# Antibody Fv swaps against a DUF4440 domain-containing protein

Target, a DUF4440 domain-containing protein from Spirosomataceae: MNITNDRQQIEKLRLIVQEAENTGNLDMMAAILADDITVIAPGSPVINTKAGGVEFLRSWFDAFYIEISYESQDIEIREDLAYEWAIYQQTTTDKQTGEKASETGRMLWIYKKYNGAWLQHFIIWNTAA

Starting Fv: VH: QVQLQQSGPELVRPGASVKMSCKASGYDFTDFFMHWVKQRPGQALEWIGMILPDKGETTLNQKFRGKATLNVDKSSNTAYMQLSSLTSEDSAVYYCARLVFPLSYWGQGTTLTVSS VL: DIQMTQSPASLSASVGETVTITCRASENILFFLTWYQQKQGKSPQLLVYNADILVEGVPSRFSGSGSGTQFSLKINSLQPEDFGGYFCQHGKSKVGTFGGGTKLEVK

Structure prediction before any mutation:
């Protein structure tokens, strides 16, 4: 297997997430979610469907302008399975009120290879104080 | 496996309308824009517009406003494009496509011939 | 709108030669660029995405490079099956546009 190509794909997936969130591009986010995605957000029930994950993101992008950056800490790849975790810094602006909120947290992605392309299979994060 | 299956070739007279279809399978049809693209023989690809099946939101290239109308039927996972007031300039192959990075998926194309 | 300028529009080459096709974006598109091959009478086929990631099954003689506004597709040691059309497309925005295309013909 081409490990260098796999690492490049995974690193670009994180950059795609960052660009999609910073521009409110739901279609770009939806494209990189696997059909069997699991999403675990703080304080929320587990989301076990792609449709649920897309709806979560739609409600988020509809409500907020998002400014986010990720600093990758580790990427490990084994054949068709990989994980990455990163520290994120996020500021949201409520589209109706203009109110800003900032947070720092940690994101974990598990990636899986589907027909030669890496997709997000599992997403979990929590906030830092 | 993502597949986009388009309707067969069309031969129509100038001034008529035509409706072509694109049936999607292998993914959640409602989550992704369906794009339509025109290609005349020997010419570059020309973007017509896109539709998000969930709510039917459409965006058209200004060049195709009044020419193309995009619709979907969510129950059959099928996108439709209607072209009106046909002229010889509309003779082309028309593609539906899911144009989302990192991967794009294309239908096989529908050939439209407008002949007097 | 982001404009894509592709060159050359046509290119004649012999089997075994190395060729390079370029695309320039009117503004910074980071790495959001895709290369397609299109054979006569067929729909576009994906070759390279995110500027330099080769699609599984595409021969290693194909390679993409670039970032920002300048991008290239290189084909080393052309084979008979490589002649045909080539297009770039940006994906920085919801509405992607295509380069004008390059027709690669056998000399």
């Amino acid at each position: 297997m081409n490990i260098t190509n796999d690492r490049q794909q995974i690193e670009k997936l994180r950059l795609i997430v960052q660009e999609a969130e910073n521009t409110g591009n739901l279609d770009m986010m939806a494209a990189i979610l696997a059909d069997d995605i699991t999403v675990i957000a703080p304080g929320s029930p587990v989301i076990n469907t792609k449709a649920g994950g897309v709806e979560f993101l739609r409600s988020w992008f509809d409500a907020f302008y998002i400014e986010i950056s990720y600093e990758s800490q580790d990427i490990e790849i084994r054949e068709d399975l990989a994980y990455e975790w990163a520290i994120y810094q996020q500021t949201t602006t409520d589209k109706q009120t203009g109110e800003k909120a900032s947070e720092t947290g940690r994101m974990l992605w598990i990636y899986k290879k589907y027909n030669g392309a890496w997709l997000q299979h599992f997403i979990i994060w929590n906030t830092a104080a | 496996q993502v597949q986009l299956q388009q309707s067969g070739p069309e031969l129509v007279r100038p001034g008529a309308s035509v409706k072509m279809s694109c049936k999607a399978s292998g993914y959640d049809f409602t989550d992704f824009f369906m794009h339509w693209v025109k290609q005349r023989p020997g010419q570059a690809l020309e973007w017509i517009g896109m539709i998000l099946p969930d709510k039917g939101e459409t965006t058209l290239n200004q060049k195709f406003r009044g020419k193309a109308t995009l619709n979907v039927d969510k129950s059959s996972n099928t996108a439709y494009m209607q072209l009106s007031s046909l002229t010889s300039e509309d003779s082309a192959v028309y593609y539906c496509a899911r144009l989302v990075f990192p991967l794009s998926y294309w239908g096989q194309g529908t050939t439209l011939t407008v002949s007097s | 709108d982001i404009q894509m300028t592709q060159s050359p529009a046509s290119l004649s080459a012999s089997v075994g030669e190395t060729v390079t096709i370029t695309c320039r974006a009117s503004e910074n598109i980071l790495f959001f660029l895709t290369w397609y091959q299109q054979k006569q009478g067929k729909s576009p086929q994906l070759l390279v995405y995110n500027a330099d990631i080769l699609v599984e099954g595409v021969p290693s003689r194909f390679s993409g490079s670039g970032s920002g506004t300048q991008f290239s597709l290189k084909i080393n040691s052309l084979q008979p099956e490589d002649f045909g059309g080539y297009f770039c497309q940006h994906g920085k925005s919801k509405v992607g546009t295509f380069g004008g295309g390059t027709k690669l013909e056998v000399k």

The site was mostly helical, running from Q9 to I32 and from K50 to R58, with nearby loop residues and the Y114–L119 stretch. Numbering is sequential along each chain. Antibody residues are marked heavy or light, and unmarked residues belong to the target. All structures and binding effects here were predicted by computer, not measured at the bench.

## The K12 helix and the R58 edge

Heavy P102L with light F31M scored far below the starting design. Light F31, in CDR-L1, had lain against K12, L15 and I16, while heavy P102, in CDR-H3, only grazed I32. The mutant could not be placed reliably on the target. Methionine may have covered the helix less well than a flat ring, or the loop may have needed proline's rigidity.

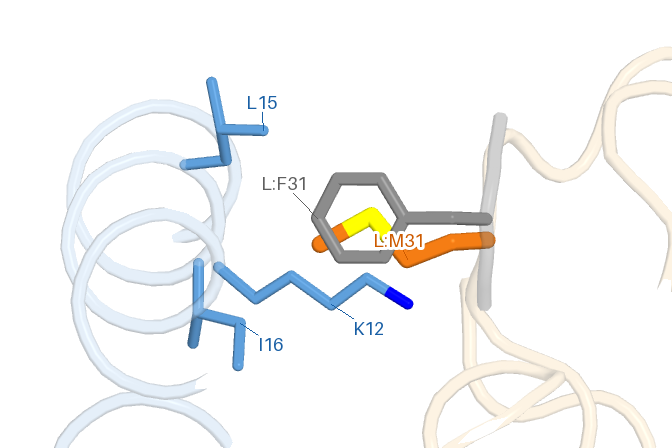
Light F31M beside K12, L15 and I16, with the old side chain gray, the new one orange and target residues blue. Throughout, dashed lines are the polar contacts of just the one model drawn; a bond that most other predictions lack is treated as absent in the text.

Heavy D54Q with light S93V also scored below the start. Heavy D54, in CDR-H2, had formed a salt bridge with R58, which neutral glutamine cannot do. Light S93, in CDR-L3, had only brushed N25. The lost charge was a plausible cause, though the mutant's binding geometry was uncertain.

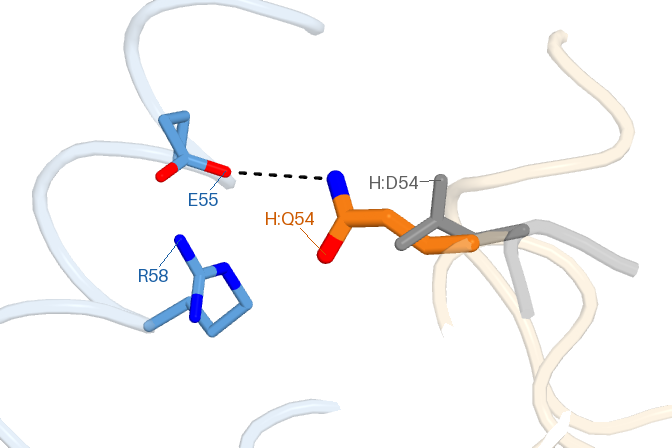
Heavy D54Q with target E55 and R58.

Light F31D/N50W scored far below the start and gave no dependable model of the complex. Light N50, in CDR-L2, had rested on K12 and made a backbone hydrogen bond with it. Tryptophan may have crowded that spot, and aspartate was probably a poor replacement for the ring covering L15 and I16.

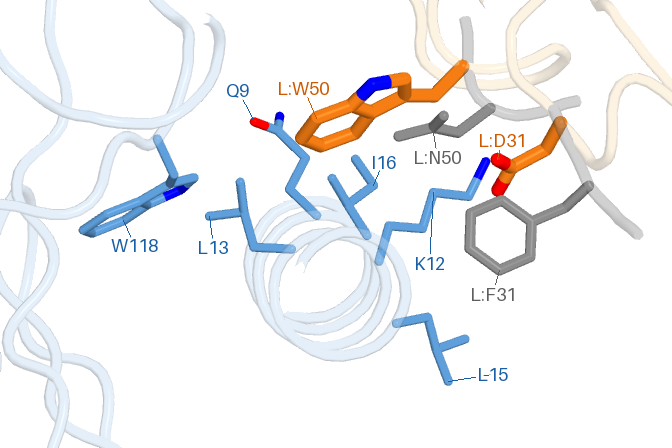
Light N50W and F31D among Q9, K12, L13, L15, I16 and W118.

## Around D35, K50 and R58

With heavy F32H/F101L, the design scored above the start and became the running best. In CDR-H1, heavy F32 had sat against A30, A31 and K50. Histidine stayed against K50 and hydrogen-bonded to both it and D35, suggesting that a polar ring suited these charged neighbors. Heavy 101, in CDR-H3, touched the target only lightly before and after. Elsewhere, heavy D31 reached A51 and light F32 reached M28, while heavy K55 came near the like-charged R58.

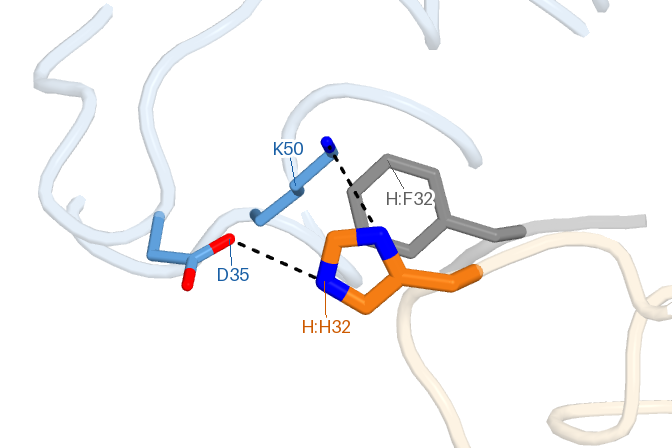
Heavy F32H with D35 and K50, the old binder overlaid on the new pose.

Heavy E57L with light S93R scored below the running best. Leucine in CDR-H2 still leaned on R58 but lacked the glutamate's salt bridge, and light 93 remained at the fringe of N25. R58 seemed to favor an opposite charge over nonpolar contact alone.

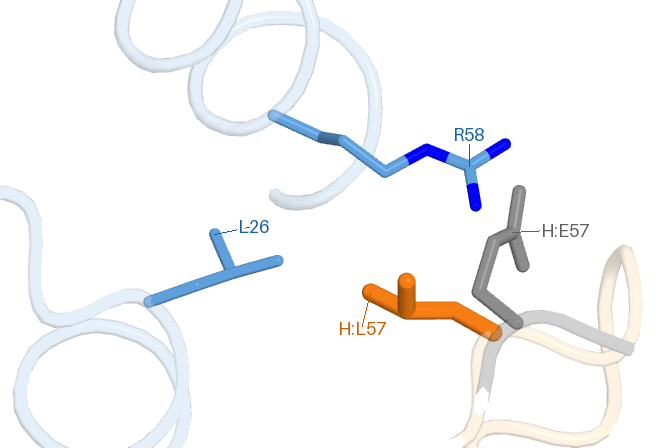
Heavy E57L near L26 and R58.

## The light-chain loops and the K50 helix

The light D52R/K94N mutant scored far below the running best, with no trustworthy placement. Light D52, in CDR-L2, had paired with K12, so arginine would be expected to turn attraction into repulsion. Light K94, in CDR-L3, had merely skimmed G24 and N25, making the charge reversal the likelier culprit.

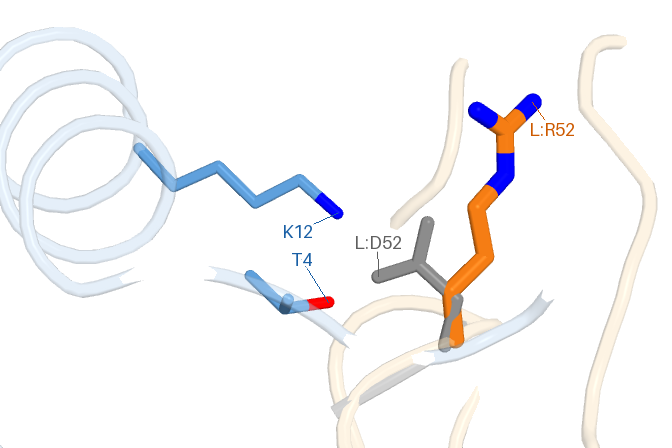
Light D52R near T4 and K12, with the mutant overlaid on the earlier pose.

Light L30Y/K92Q likewise scored far below the running best. Both original residues had pressed against E19, with light K92 also forming a salt bridge. Glutamine removed that charge, and tyrosine added bulk in CDR-L1. Either could have contributed, and the model was too uncertain to show new contacts.

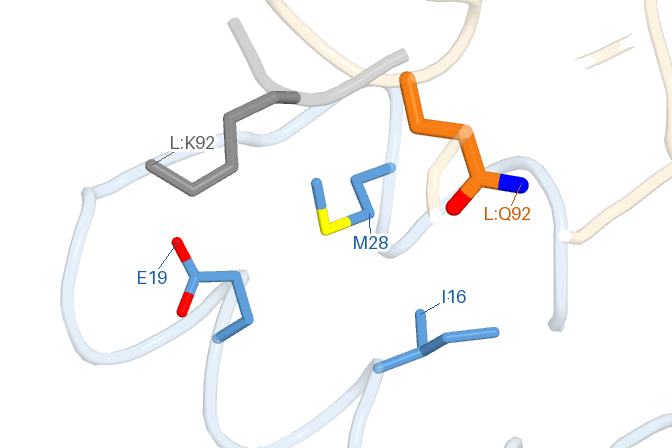
Light K92Q near I16, E19 and M28, with the mutant overlaid on the earlier pose.

For light F31L/S93L, the result was again a score far below the running best and an unresolved binding position. Leucine kept light 31 hydrophobic but offered less surface to K12, L15 and I16. Light S93 had hardly met N25, yet every mutant altering it had lost, so a role in loop shape remained possible.

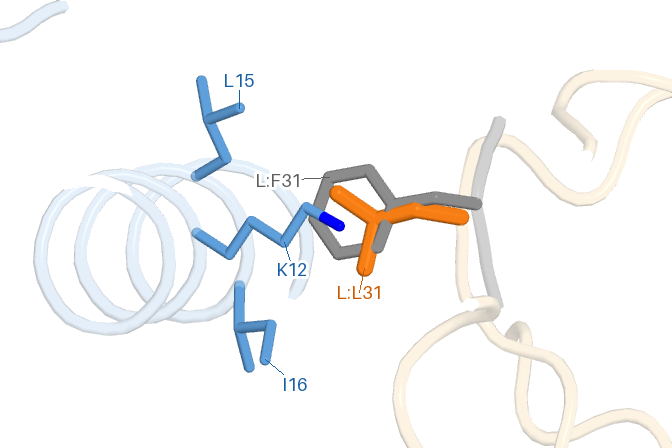
Light F31L against K12, L15 and I16.

Heavy D31K with light F31L scored far below the running best too, and could not be positioned with confidence. Heavy D31, in CDR-H1, had touched K50 and A51 and hydrogen-bonded to the A51 backbone. Lysine would have brought a positive charge beside K50. The repeated loss with light F31L pointed toward a need for the ring, although that swap was never tested alone.

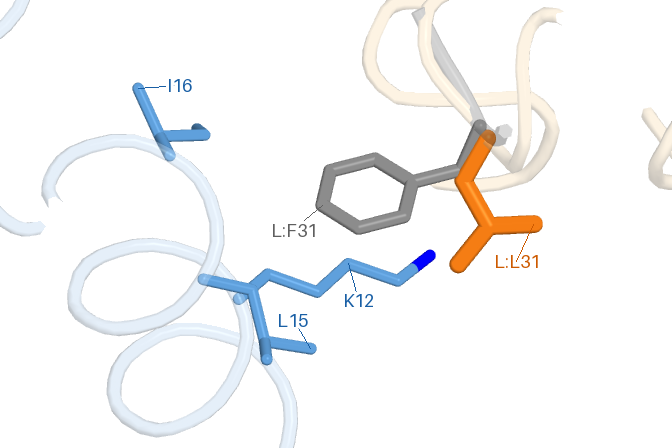
Light F31L beside K12, L15 and I16, with the mutant overlaid on the earlier pose.

Heavy D31V/K55R scored above the running best and replaced it. Valine gave up the hydrogen bond to A51 but nestled against K50, A51 and V54, a largely nonpolar surface that plausibly suited it. In CDR-H2, arginine kept the lysine's salt bridge to E55 and now lay against R58 despite their like charges. Heavy V100 also gained contact with D27, and heavy P102 with L119.

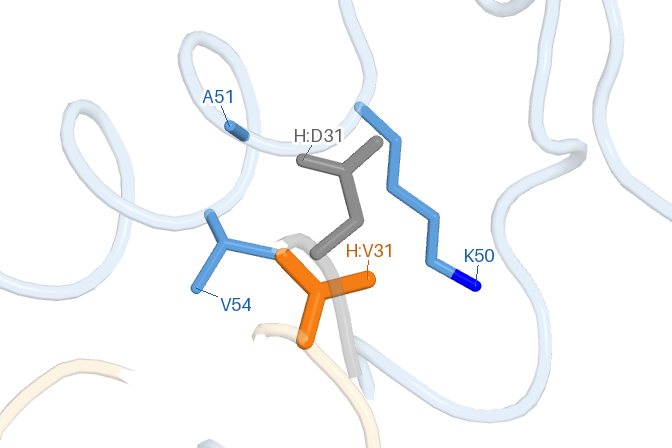
Heavy D31V with K50, A51 and V54.

## CDR-H3 and its neighbors

Pairing heavy V100T with light F32L gave a mutant that scored above the running best, and both swaps were carried forward. Threonine kept the contact with A31 but no longer rested on D27. In CDR-L1, leucine retained I16 from the ring's contacts with I16, E19 and M28. Light L30 settled against E19, and heavy H32 hydrogen-bonded to D35 while losing its bond to K50. Heavy P102 slipped off L119. These mixed changes did not clearly explain the gain.

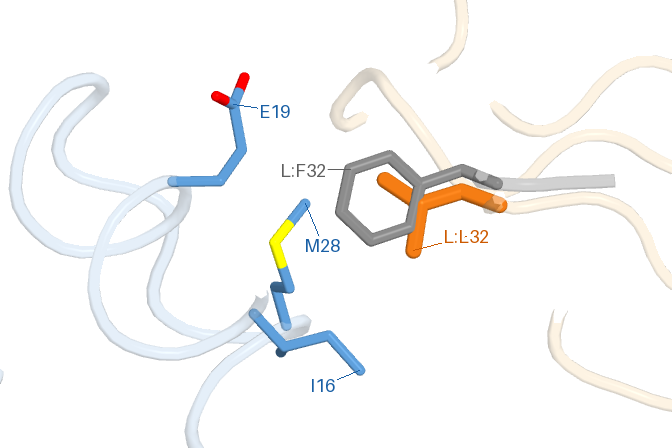
Light F32L near I16, E19 and M28.

Heavy L101Q with light L32W scored far below the running best. Tryptophan spread across I16, E19 and M28, while light L30 lost E19. Glutamine left L119, where the leucine had rested, and only skirted A31 and I32. Heavy H32 regained its bond to K50 and light N50 leaned on K12, to no avail. The large ring may have crowded its neighbor, or a polar amide may have suited the nonpolar surroundings poorly.

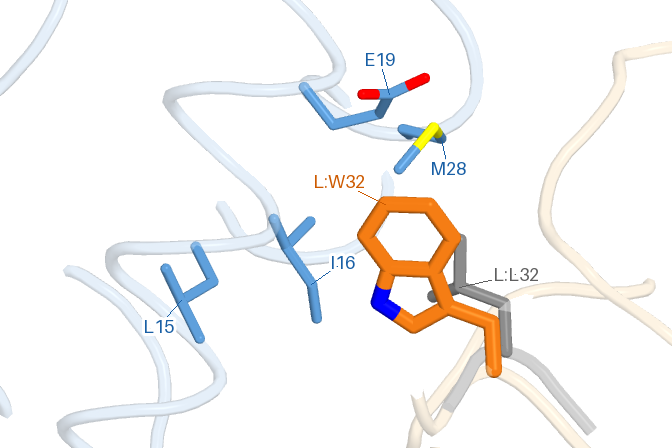
Light L32W with L15, I16, E19 and M28.

Heavy P102E with light I53N scored below the running best. Proline had lain against Y114 and A117, of which glutamate kept only A117. In CDR-L2, asparagine preserved the contact with Q9 and added a hydrogen bond to K12. Heavy L101 reached I32, but heavy T100 lost A31 and light E56 lost G116. A charge in this hydrophobic region may have outweighed the new bond.

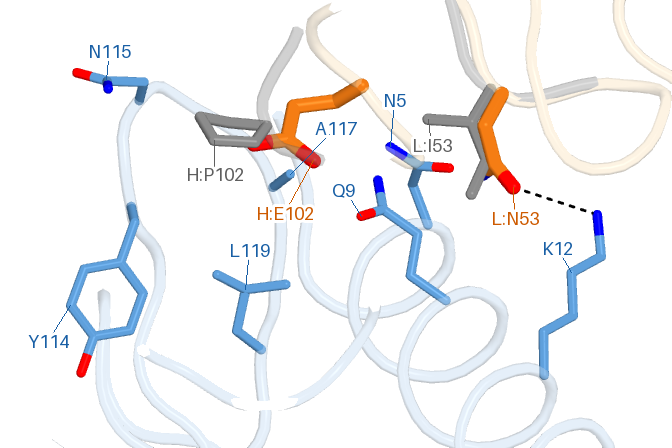
Heavy P102E and light I53N among N5, Q9, K12, Y114, N115, A117 and L119, the old binder overlaid on the new pose.

The heavy L101A/S104F mutant scored above the running best and took its place. Alanine gave up L119 and just grazed A31 and I32, while heavy 104 had no consistent target contact as either residue. Any benefit was therefore probably indirect, perhaps through the shape of CDR-H3. In CDR-H1, heavy D28 gained a backbone hydrogen bond with D35, heavy V31 met V54 and heavy H32 bonded to K50. Light E56 lost a hydrogen bond to the G116 backbone.

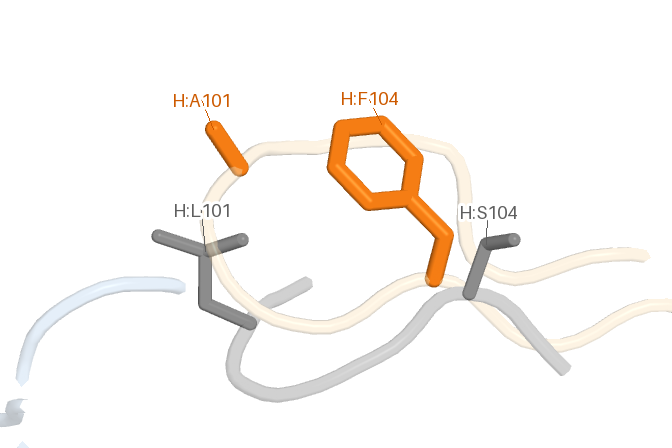
Heavy L101A and S104F, the old binder overlaid on the new pose, with no target residue near enough to draw.

Heavy L52D/P102E scored below the running best and was dropped. In CDR-H2, aspartate traded faint contacts with L26, V54 and R58 for a salt bridge to R58, but heavy E57 lost its own. Glutamate at heavy 102 touched I16 instead of the proline's I32, A117 and L119. Heavy D28 and H32 both lost their bonds to D35. New links from heavy F33 to D27, heavy D54 to R58 and heavy R55 to D62 apparently did not compensate.

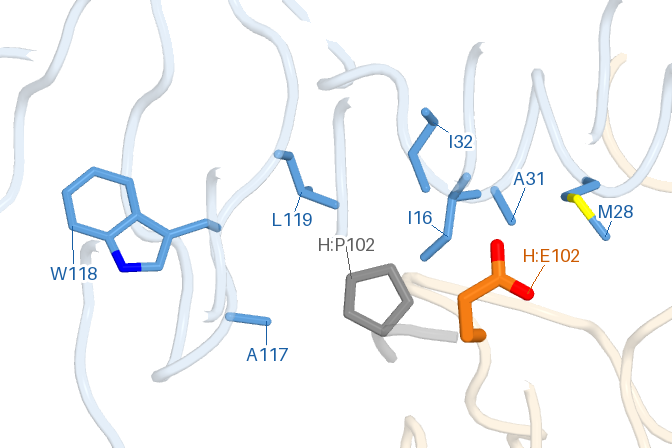
Heavy P102E among I16, M28, A31, I32, A117, W118 and L119.

## The complex and the target's preferences

The best design overall carried heavy D31V/F32H/K55R/V100T/F101A/S104F and light F32L. It scored far above the start, with a confidently modelled interface.

Final Fv: VH: QVQLQQSGPELVRPGASVKMSCKASGYDFTVHFMHWVKQRPGQALEWIGMILPDRGETTLNQKFRGKATLNVDKSSNTAYMQLSSLTSEDSAVYYCARLTAPLFYWGQGTTLTVSS VL: DIQMTQSPASLSASVGETVTITCRASENILFLLTWYQQKQGKSPQLLVYNADILVEGVPSRFSGSGSGTQFSLKINSLQPEDFGGYFCQHGKSKVGTFGGGTKLEVK

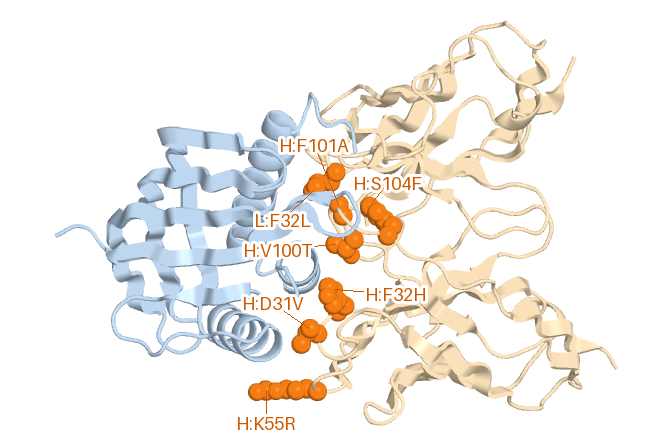
The whole final complex, with the target pale blue, the binder pale orange and side chains that differ from the start as orange spheres.

Because swaps came in pairs, individual preferences remained inferences. On the light chain, the predictions favored phenylalanine at 31 over K12, L15 and I16, a moderately sized hydrophobic residue at 32, aspartate at 52 facing K12, and lysine at 92 facing E19.

On the heavy chain, they favored a small nonpolar residue at 31 against A51 and V54, and histidine at 32 between D35 and K50. Acids at 54 and 57 met R58, and arginine at 55 met E55. In CDR-H3, threonine at 100 hydrogen-bonded to D27 in the final model, a small nonpolar residue sufficed at 101, and proline at 102 covered I32, A117 and L119.

The predictions argued against removing or reversing the paired charges, replacing light F31 or heavy P102, and putting larger residues at light 93 or tryptophan at light 32.